User: A phenylalanine sits among leucines on a helical face of this target, a tetratricopeptide repeat protein from Planktomarina. How does the starting minibinder meet it?

Target: MSSVLCKLKSIVAATCFFVAATGMAAGQSVRLDPLFDRLKNVDAADALALEAKIRQEWSKSGSPAADLLLSRAKIAIDAGDQKTAMGYLTALTDHTPKFAEGWNLSAVTLFNMGKIGPALAALERALSLEPRHFQALEGLVLIFDDAGLYQEAFEILRRIEAIHPHAEIISKARSRLEAKTLGQAL

Starting binder: QIIFDTKSKNFWRDLLLDLLAKDSKISDKEERRYSRIFKGMSAEDLKYLAKAIMFLRELDKKDDKK

Predicted structure:
Amino acid sequence: MSSVLCKLKSIVAATCFFVAATGMAAGQSVRLDPLFDRLKNVDAADALALEAKIRQEWSKSGSPAADLLLSRAKIAIDAGDQKTAMGYLTALTDHTPKFAEGWNLSAVTLFNMGKIGPALAALERALSLEPRHFQALEGLVLIFDDAGLYQEAFEILRRIEAIHPHAEIISKARSRLEAKTLGQAL
Amino acid sequence: QIIFDTKSKNFWRDLLLDLLAKDSKISDKEERRYSRIFKGMSAEDLKYLAKAIMFLRELDKKDDKK
Repeated sequence: MSSVLCKLKSIVAATCFFVAATGMAAGQSVRLDPLFDRLKNVDAADALALEAKIRQEWSKSGSPAADLLLSRAKIAIDAGDQKTAMGYLTALTDHTPKFAEGWNLSAVTLFNMGKIGPALAALERALSLEPRHFQALEGLVLIFDDAGLYQEAFEILRRIEAIHPHAEIISKARSRLEAKTLGQAL
Repeated sequence: QIIFDTKSKNFWRDLLLDLLAKDSKISDKEERRYSRIFKGMSAEDLKYLAKAIMFLRELDKKDDKK
């Protein structure tokens, strides 16, 4: 019994690694779709819990090794250790290039290192894999806002609002960006 | 025949100004503001900024069933 399960586990692990980059992405989309449908229509009181469930799904690569790299990258980011985080994220995106959350955290780390161009490239990659990745869109808002492209940042904010109307960034950034775009109109 | 240096800062700046105009004229005030922003950016940063805007517009086209 254990010998057969061990052989099946090895074959499934090897197959799941290459097929999991494709198949787990498809399975993740099936689990995410109901959460996003609810997120769009939920009231503010329940939005935080749904957001947390979506972030939890985004953290599932389908590979225990990739999940560990992601977890270690998050710890390094939280500690402000961008070089260590990039080491983990480079390995993560090299081995699981279709994992949107790996690209999102790469963008966060690159932005914190002042590497705006590479951060934008990583955000594009994350959004090509998961167009509803509202945290990646938030990254674009921050970069555009920091660059002084306020009208463009505001338009990205409207895209976030269509996905997650109760996202914290909407209330914080809308007033600031509206004030800046009104001032430009003068 | 187009002869261009795709890594040229002037090329990416001009493309960005066209993208940001959104098929309409931008005011002289807006053009001066964008020009100041882009003056402080590298050619690489301008390239990826342009790519990000084009990508966001491609996303809008895919979502546009309006």

Reply: Every structure and binding outcome here is computed, with nothing measured. Residues numbered above 100 are the target's, and the rest are the binder's. The binder's third helix lies across that phenylalanine, Phe144, and its neighbours Leu120 and Leu140, reaching from Gly117 to Arg159. The second helix meets Gly148, Leu149, Glu152 and Gln184. Each round is compared with the working design, the best so far.

User: Is it true that Tyr48His and Ala52Ile would leave binding unaffected?

Reply: No, predicted binding rises sharply. In the third helix, Ala52 only grazes Leu120 and Phe144, whereas isoleucine rests against Glu124, Leu140 and Phe144. His48 keeps the tyrosine's contacts with Gly117 and Ala121 but leaves Leu120. Fuller coverage of the hydrophobic patch is a plausible cause, though neither substitution is tested alone. Both enter the working design.

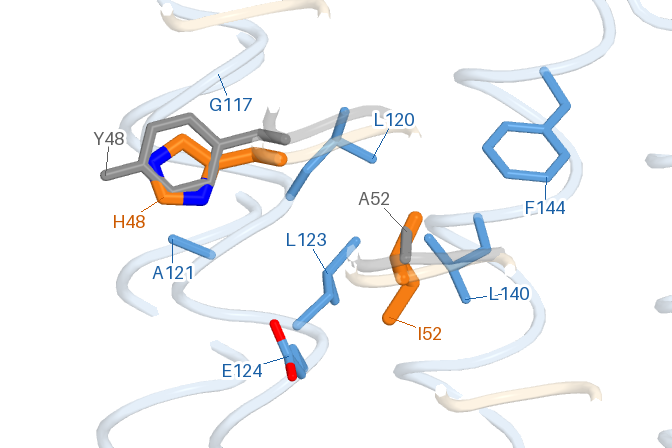
Tyr48His and Ala52Ile near Gly117, Ala121, Leu140 and Phe144, with old side chains gray, new ones orange and target residues blue. Throughout, dashed lines are the polar contacts of just the one model drawn; only those that persist from model to model count as bonds in the text.

User: Explain whether the Glu30Gln, Asp60Asn variant gains or loses affinity.

Reply: Neither; predicted affinity is conserved. Gln30, in the second helix, loosens the contact with Gln184. Asn60 replaces a salt bridge to Arg159 with a hydrogen bond, so a neutral polar partner seems sufficient there. Neither is kept.

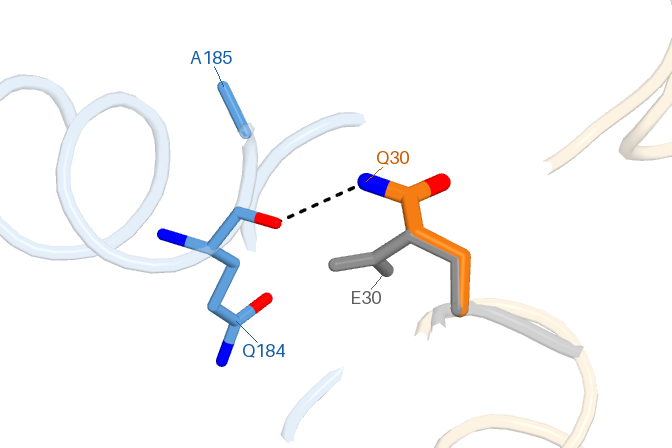
Glu30Gln beside Gln184 and Ala185.

User: Comment on whether Phe4Pro, Phe11Tyr, Ser24Arg and Ser35Lys favour binding.

Reply: They favour it in the prediction, and all four are carried forward. Loop residue Ser24 has no steady contact, but the longer, positive arginine forms a salt bridge with Glu152. The other three positions stay off the target. The bridge is the visible change, although the gain belongs to the set.

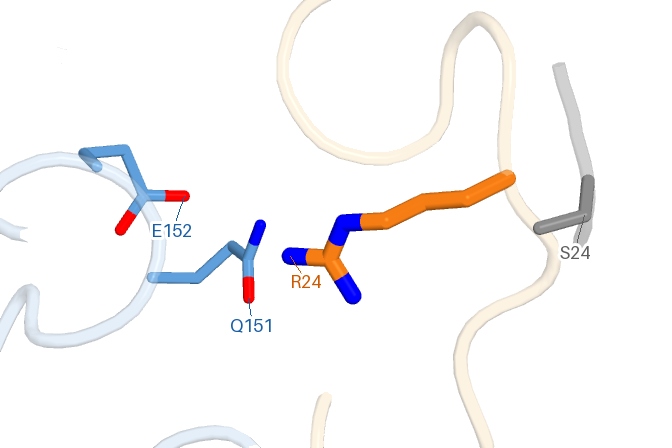
Ser24Arg near Gln151 and Glu152.

User: Would Leu20Tyr, Ile52Trp, Leu59Ser and Asp63Thr leave binding unaffected?

Reply: No, predicted binding drops sharply. Tyr20 adds a hydrogen bond to Glu152, and Trp52 reaches Leu120, Leu123 and Leu127, but it leaves Phe144 and the pose shifts. Ser59 gives up Pro131 and most of its contact with Arg159, while Thr63 loses its salt bridge. An oversized ring and a weakened helix end may both contribute. The set is discarded.

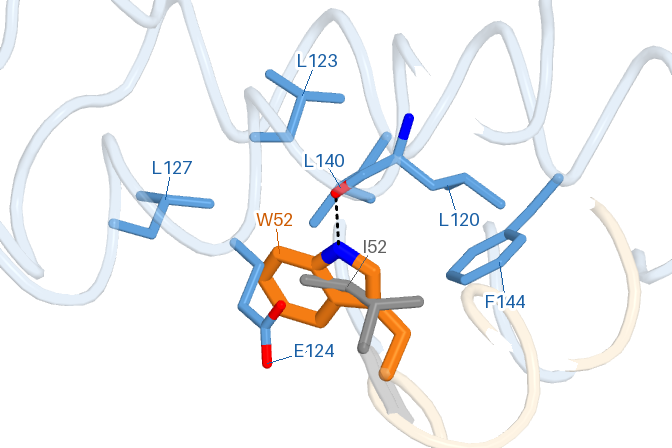
Ile52Trp among Leu120, Leu123, Leu127, Leu140 and Phe144.

User: Does the Glu30Asp, Arg33Met, His48Leu, Asp60Asn variant gain or lose affinity?

Reply: It loses a great deal of predicted affinity and is dropped. Methionine cannot repeat Arg33's side-chain hydrogen bonds to Gln184 and the Gly148 backbone, and leucine removes the polar ring beside Gly117. The variant has no reliable modelled placement, however, so its contacts cannot explain the loss.

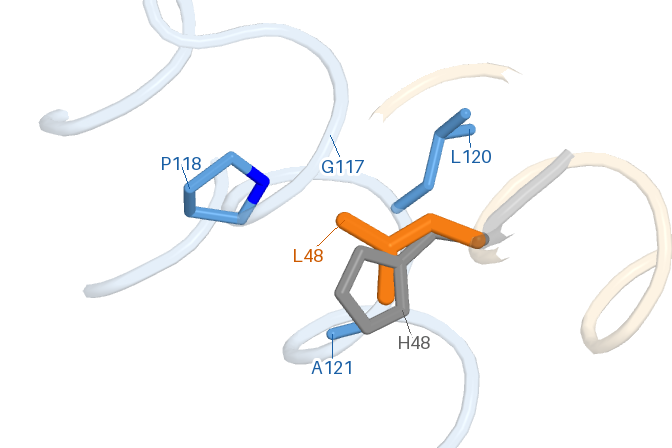
His48Leu laid onto the earlier design's pose, near Gly117, Leu120 and Ala121.

User: Do Lys7Tyr, Asp18Ala, Asp64Lys and Lys65Glu favour or disfavour binding?

Reply: They do neither in the prediction. None of these positions holds the target before or after, which probably explains why their charges matter so little. Glu30's contact with Gln184 lapses, and the working design stands.

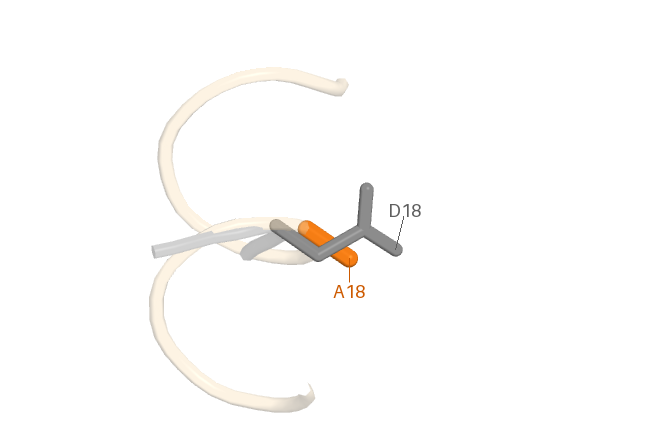
Asp18Ala, with no target residue close enough to draw.

User: Is binding unaffected by Arg24Met, Glu30Asp, Tyr34His and Glu44Lys?

Reply: No, it is predicted to fall steeply. Met24 loses the salt bridge to Glu152, and His34, in the second helix, keeps Leu149 but no longer touches or hydrogen-bonds to Glu152. The shorter Asp30 leaves Gln184, and Lys44 loses a faint contact with Pro118. Stripping partners from Glu152 may be costly, but the causes are entangled. None is kept.

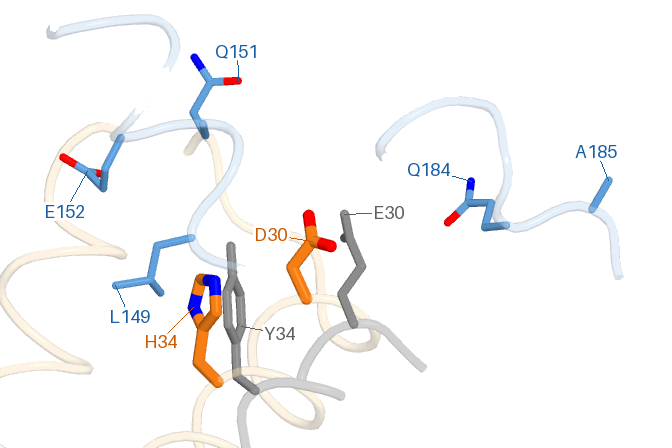
Tyr34His and Glu30Asp near Leu149, Glu152 and Gln184.

User: Explain whether Leu16Thr with Arg57Asn gains or loses affinity.

Reply: Neither; computed affinity holds, and the pair is set aside. Both helical positions stay clear of the target. Contacts from Arg24 to Glu152, Glu30 to Gln184 and Leu59 to Pro131 disappear, suggesting that even the Arg24 salt bridge is not essential.

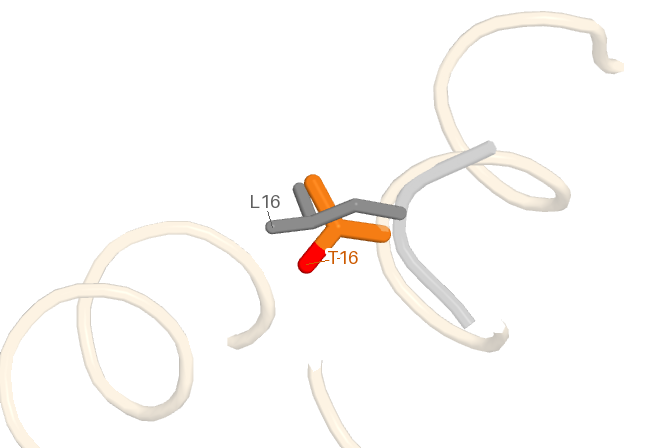
Leu16Thr, with no target residue within drawing range.

User: Comment on Leu20Ile, Arg33Ile, Glu44Tyr and Asp63Gly.

Reply: They neither favour nor disfavour predicted binding. Ile20 still meets Glu152. Ile33 touches Gln184 without arginine's hydrogen bonds, and Gly63 abandons Arg159. Meanwhile Tyr44 lays its ring against Gly117 and Pro118, and Lys29 and Glu30 gain contacts at the target's C-terminal end. Gains may offset losses, or the lost bonds may matter little. Nothing carries forward.

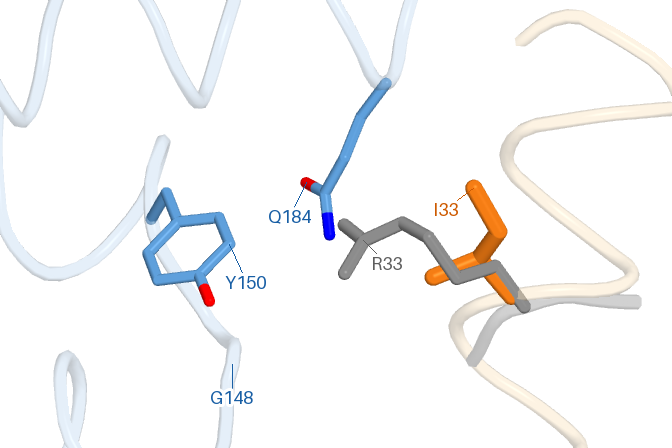
Arg33Ile near Gly148, Tyr150 and Gln184.

User: Is it true that Phe38Trp, Lys51Arg, Phe55Trp and Leu59Gln would leave binding unaffected?

Reply: Yes, essentially, in the prediction. Trp38 firms up contact with Leu149 and hydrogen-bonds to the Ala147 backbone. Arg51 forms a salt bridge with Glu124. Trp55 covers Glu124, Leu127 and Ser128 as phenylalanine does, adding a hydrogen bond to Ser128. However, Gln59 slips off Pro131 and Tyr34 leaves Glu152. The new bonds bring no net gain, so the working design stays.

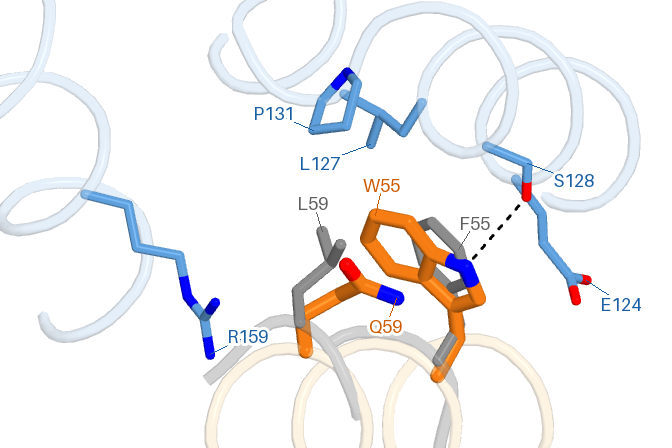
Phe55Trp and Leu59Gln near Glu124, Leu127, Ser128, Pro131 and Arg159.

User: Does Arg32Glu with Arg57Asn gain or lose affinity?

Reply: Neither, as modelled. Both helical positions lack steady target contacts, so even a charge reversal seems tolerated. Only Glu30's contact with Gln184 fades, and the pair is not adopted.

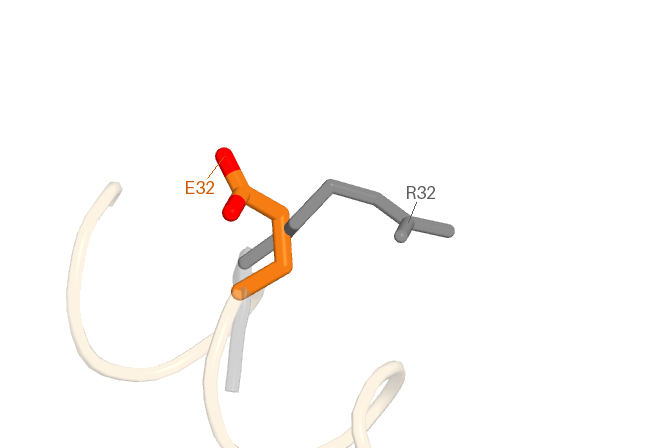
Arg32Glu, with no target residue near enough to show.

User: Do Leu20Ile and Asp64Lys favour or disfavour binding?

Reply: They are predicted to do neither. In the first helix, Ile20 brushes Glu152 more lightly than leucine, while position 64 stays off the target. Ile53 gains contact with Phe144, but the working design is retained.

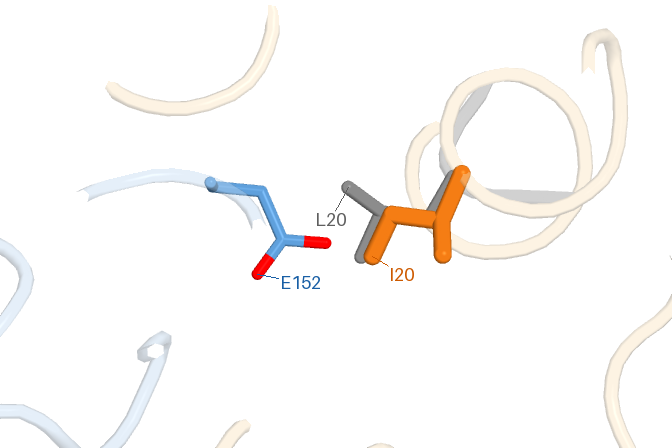
Leu20Ile beside Glu152.

User: Would Leu20Tyr, Phe38Leu, Glu44Val and Ile52Pro leave binding unchanged?

Reply: No, predicted binding drops heavily. Pro52 keeps Glu124 and Leu140 but loses Phe144, and proline, lacking a backbone NH, tends to disturb helices. Tyr20 extends to Gln151, Leu38 still only skims Leu149, and Val44 leaves Pro118. Asp45 also loses its hydrogen bond to the Gly117 backbone. A disturbed third helix is plausible, though Leu20Tyr appears in an earlier losing set too. All are discarded.

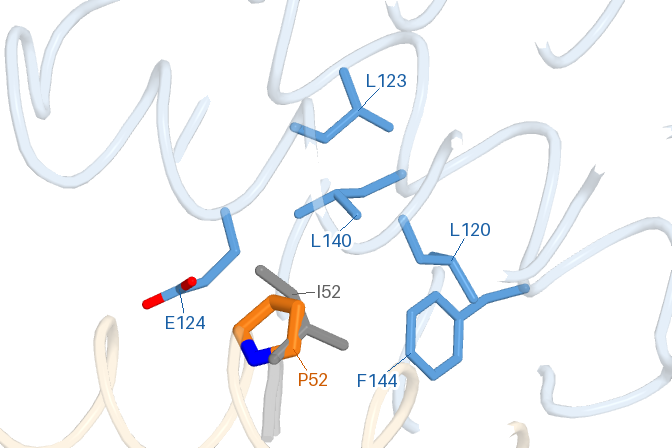
Ile52Pro near Leu120, Glu124, Leu140 and Phe144.

User: Explain whether the Leu20Ile, Glu30Asp, His48Leu, Lys51Gln variant gains or loses affinity.

Reply: It loses much of its predicted affinity and is rejected. Ile20 keeps Glu152, Asp30 leaves Gln184, and Gln51 loses a slight contact with Glu124. Leu48 adds Leu120 to histidine's contacts, while Ile52 moves from Phe144 to Leu120 and Asp45 lets go of Gly117. Leucine may reseat the helix unfavourably, but Glu30Asp accompanies it again.

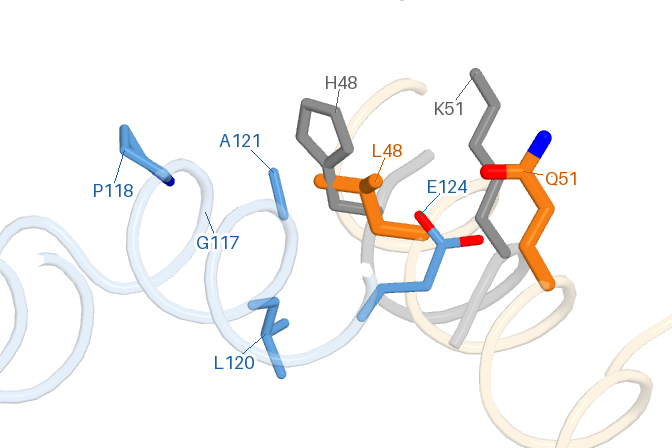
His48Leu and Lys51Gln near Gly117, Leu120, Ala121 and Glu124.

User: Comment on whether Ser8Pro and Leu20Ile favour binding.

Reply: The prediction shows no real effect. Position 8 lies in a loop off the interface, and isoleucine meets Glu152 as leucine does, a swap between similarly sized hydrocarbons. Neither is kept.

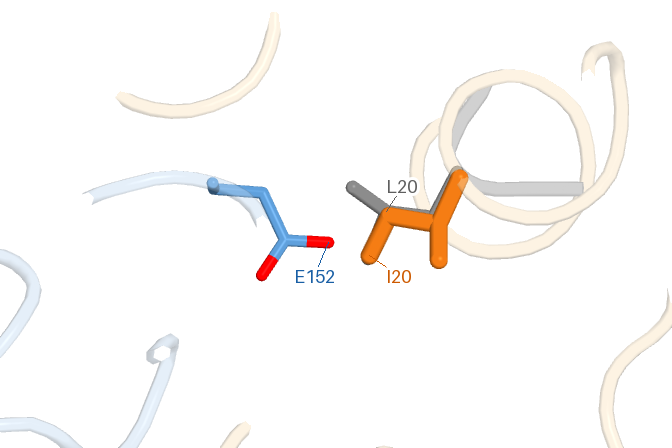
Leu20Ile next to Glu152.

User: Is it true that Leu20Phe and Lys51Glu would leave binding unaffected?

Reply: Yes, predicted binding is about level. Phe20 adds Leu149 to the Glu152 contact, while Glu51 puts a negative charge near Glu124, where repulsion is expected. Ile52 trades Phe144 for Leu123 as Ile53 picks up Phe144, so that ring stays covered. These effects may cancel, and the working design stands.

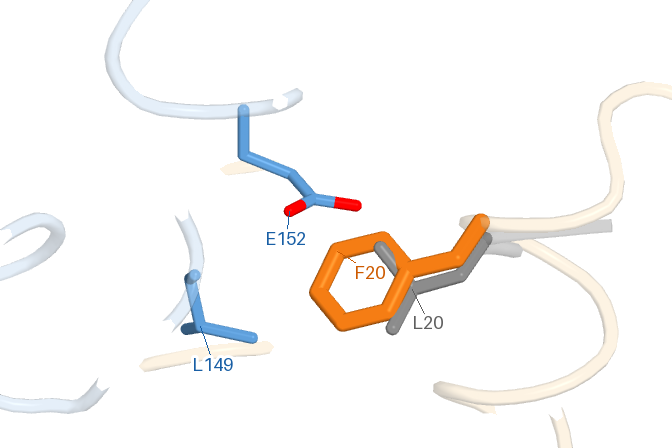
Leu20Phe near Leu149 and Glu152.

User: Does the Arg24Pro, His48Leu, Ile52Ala, Phe55Leu variant gain or lose affinity?

Reply: It suffers a large predicted loss and is dropped. Proline removes the charge facing Glu152, leucine replaces the histidine over Gly117, and positions 52 and 55 both shrink over the hydrophobic surface. Poorer coverage is a reasonable guess, but no dependable pose emerges to support it.

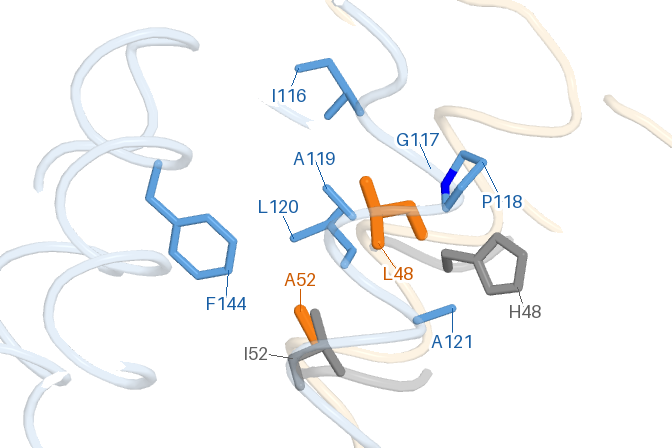
His48Leu and Ile52Ala laid onto the earlier design's pose, near Gly117, Leu120, Ala121 and Phe144.

User: Do Glu30Ala and Leu49Gly favour or disfavour binding?

Reply: They disfavour it, with a clear predicted loss. Leu49 rests on Leu120, Phe144 and Leu149, whereas glycine hardly reaches Leu120 and is a poor helix former. Ala30 leaves Gln184, and the Arg24 bridge and some Tyr34 packing on Glu152 vanish. Since the Gln184 contact lapses harmlessly in other rounds, Leu49Gly is the likelier cause. Neither is kept.

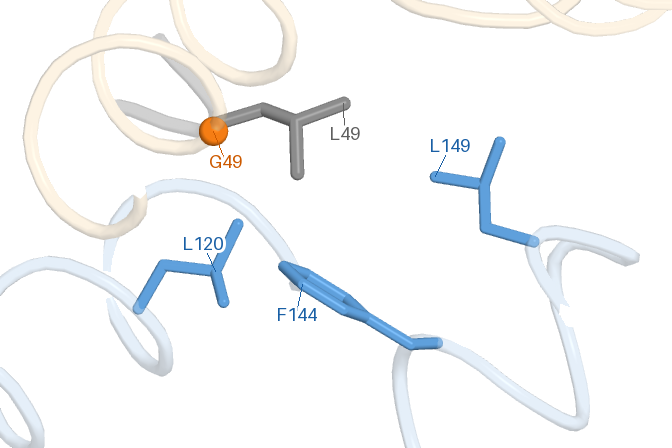
Leu49Gly beside Leu120, Phe144 and Leu149.

User: Which design is best overall, and what does this target want?

Reply: The best comes from the third round. It carries Phe4Pro, Phe11Tyr, Ser24Arg, Ser35Lys, Tyr48His and Ala52Ile, and is predicted to bind far better than the start, with a confidently modelled interface.

Final binder: QIIPDTKSKNYWRDLLLDLLAKDRKISDKEERRYKRIFKGMSAEDLKHLAKIIMFLRELDKKDDKK

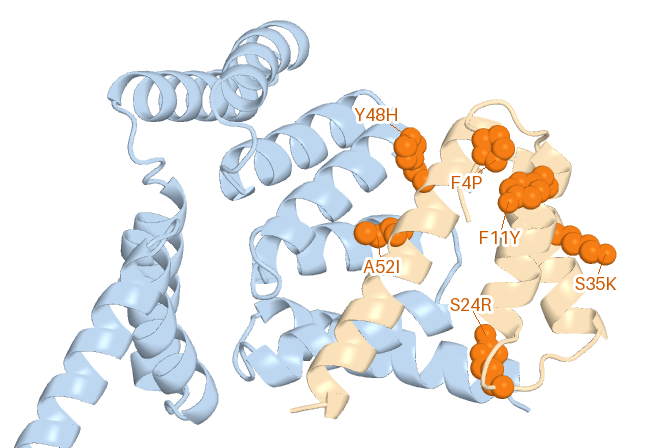
The final complex, with the target pale blue, the binder pale orange and side chains that differ from the start as orange spheres.

The predictions favour an intact third helix with aliphatic side chains over Leu120, Leu140 and Phe144: leucine at 49 and isoleucine at 52, with Leu56 alongside. They also favour histidine at 48 over Gly117 and Ala121, and an aromatic ring at 55 against Leu127.

Around this core, the favoured design meets Glu152 with Arg24 and Tyr34, and Arg159 with Asp60 and Asp63. Each of these polar contacts can lapse or soften in some variant without predicted cost, and extra hydrogen bonds do not guarantee a gain. Position 20 accepts leucine, isoleucine or phenylalanine.

The predictions argue against glycine at 49, against alanine, proline or tryptophan at 52, and against removing Arg24 and Tyr34 together. Leucine at 48, aspartate at 30 and tyrosine at 20 appear only in losing variants. All these warnings come from combined substitutions, so individual blame remains an inference.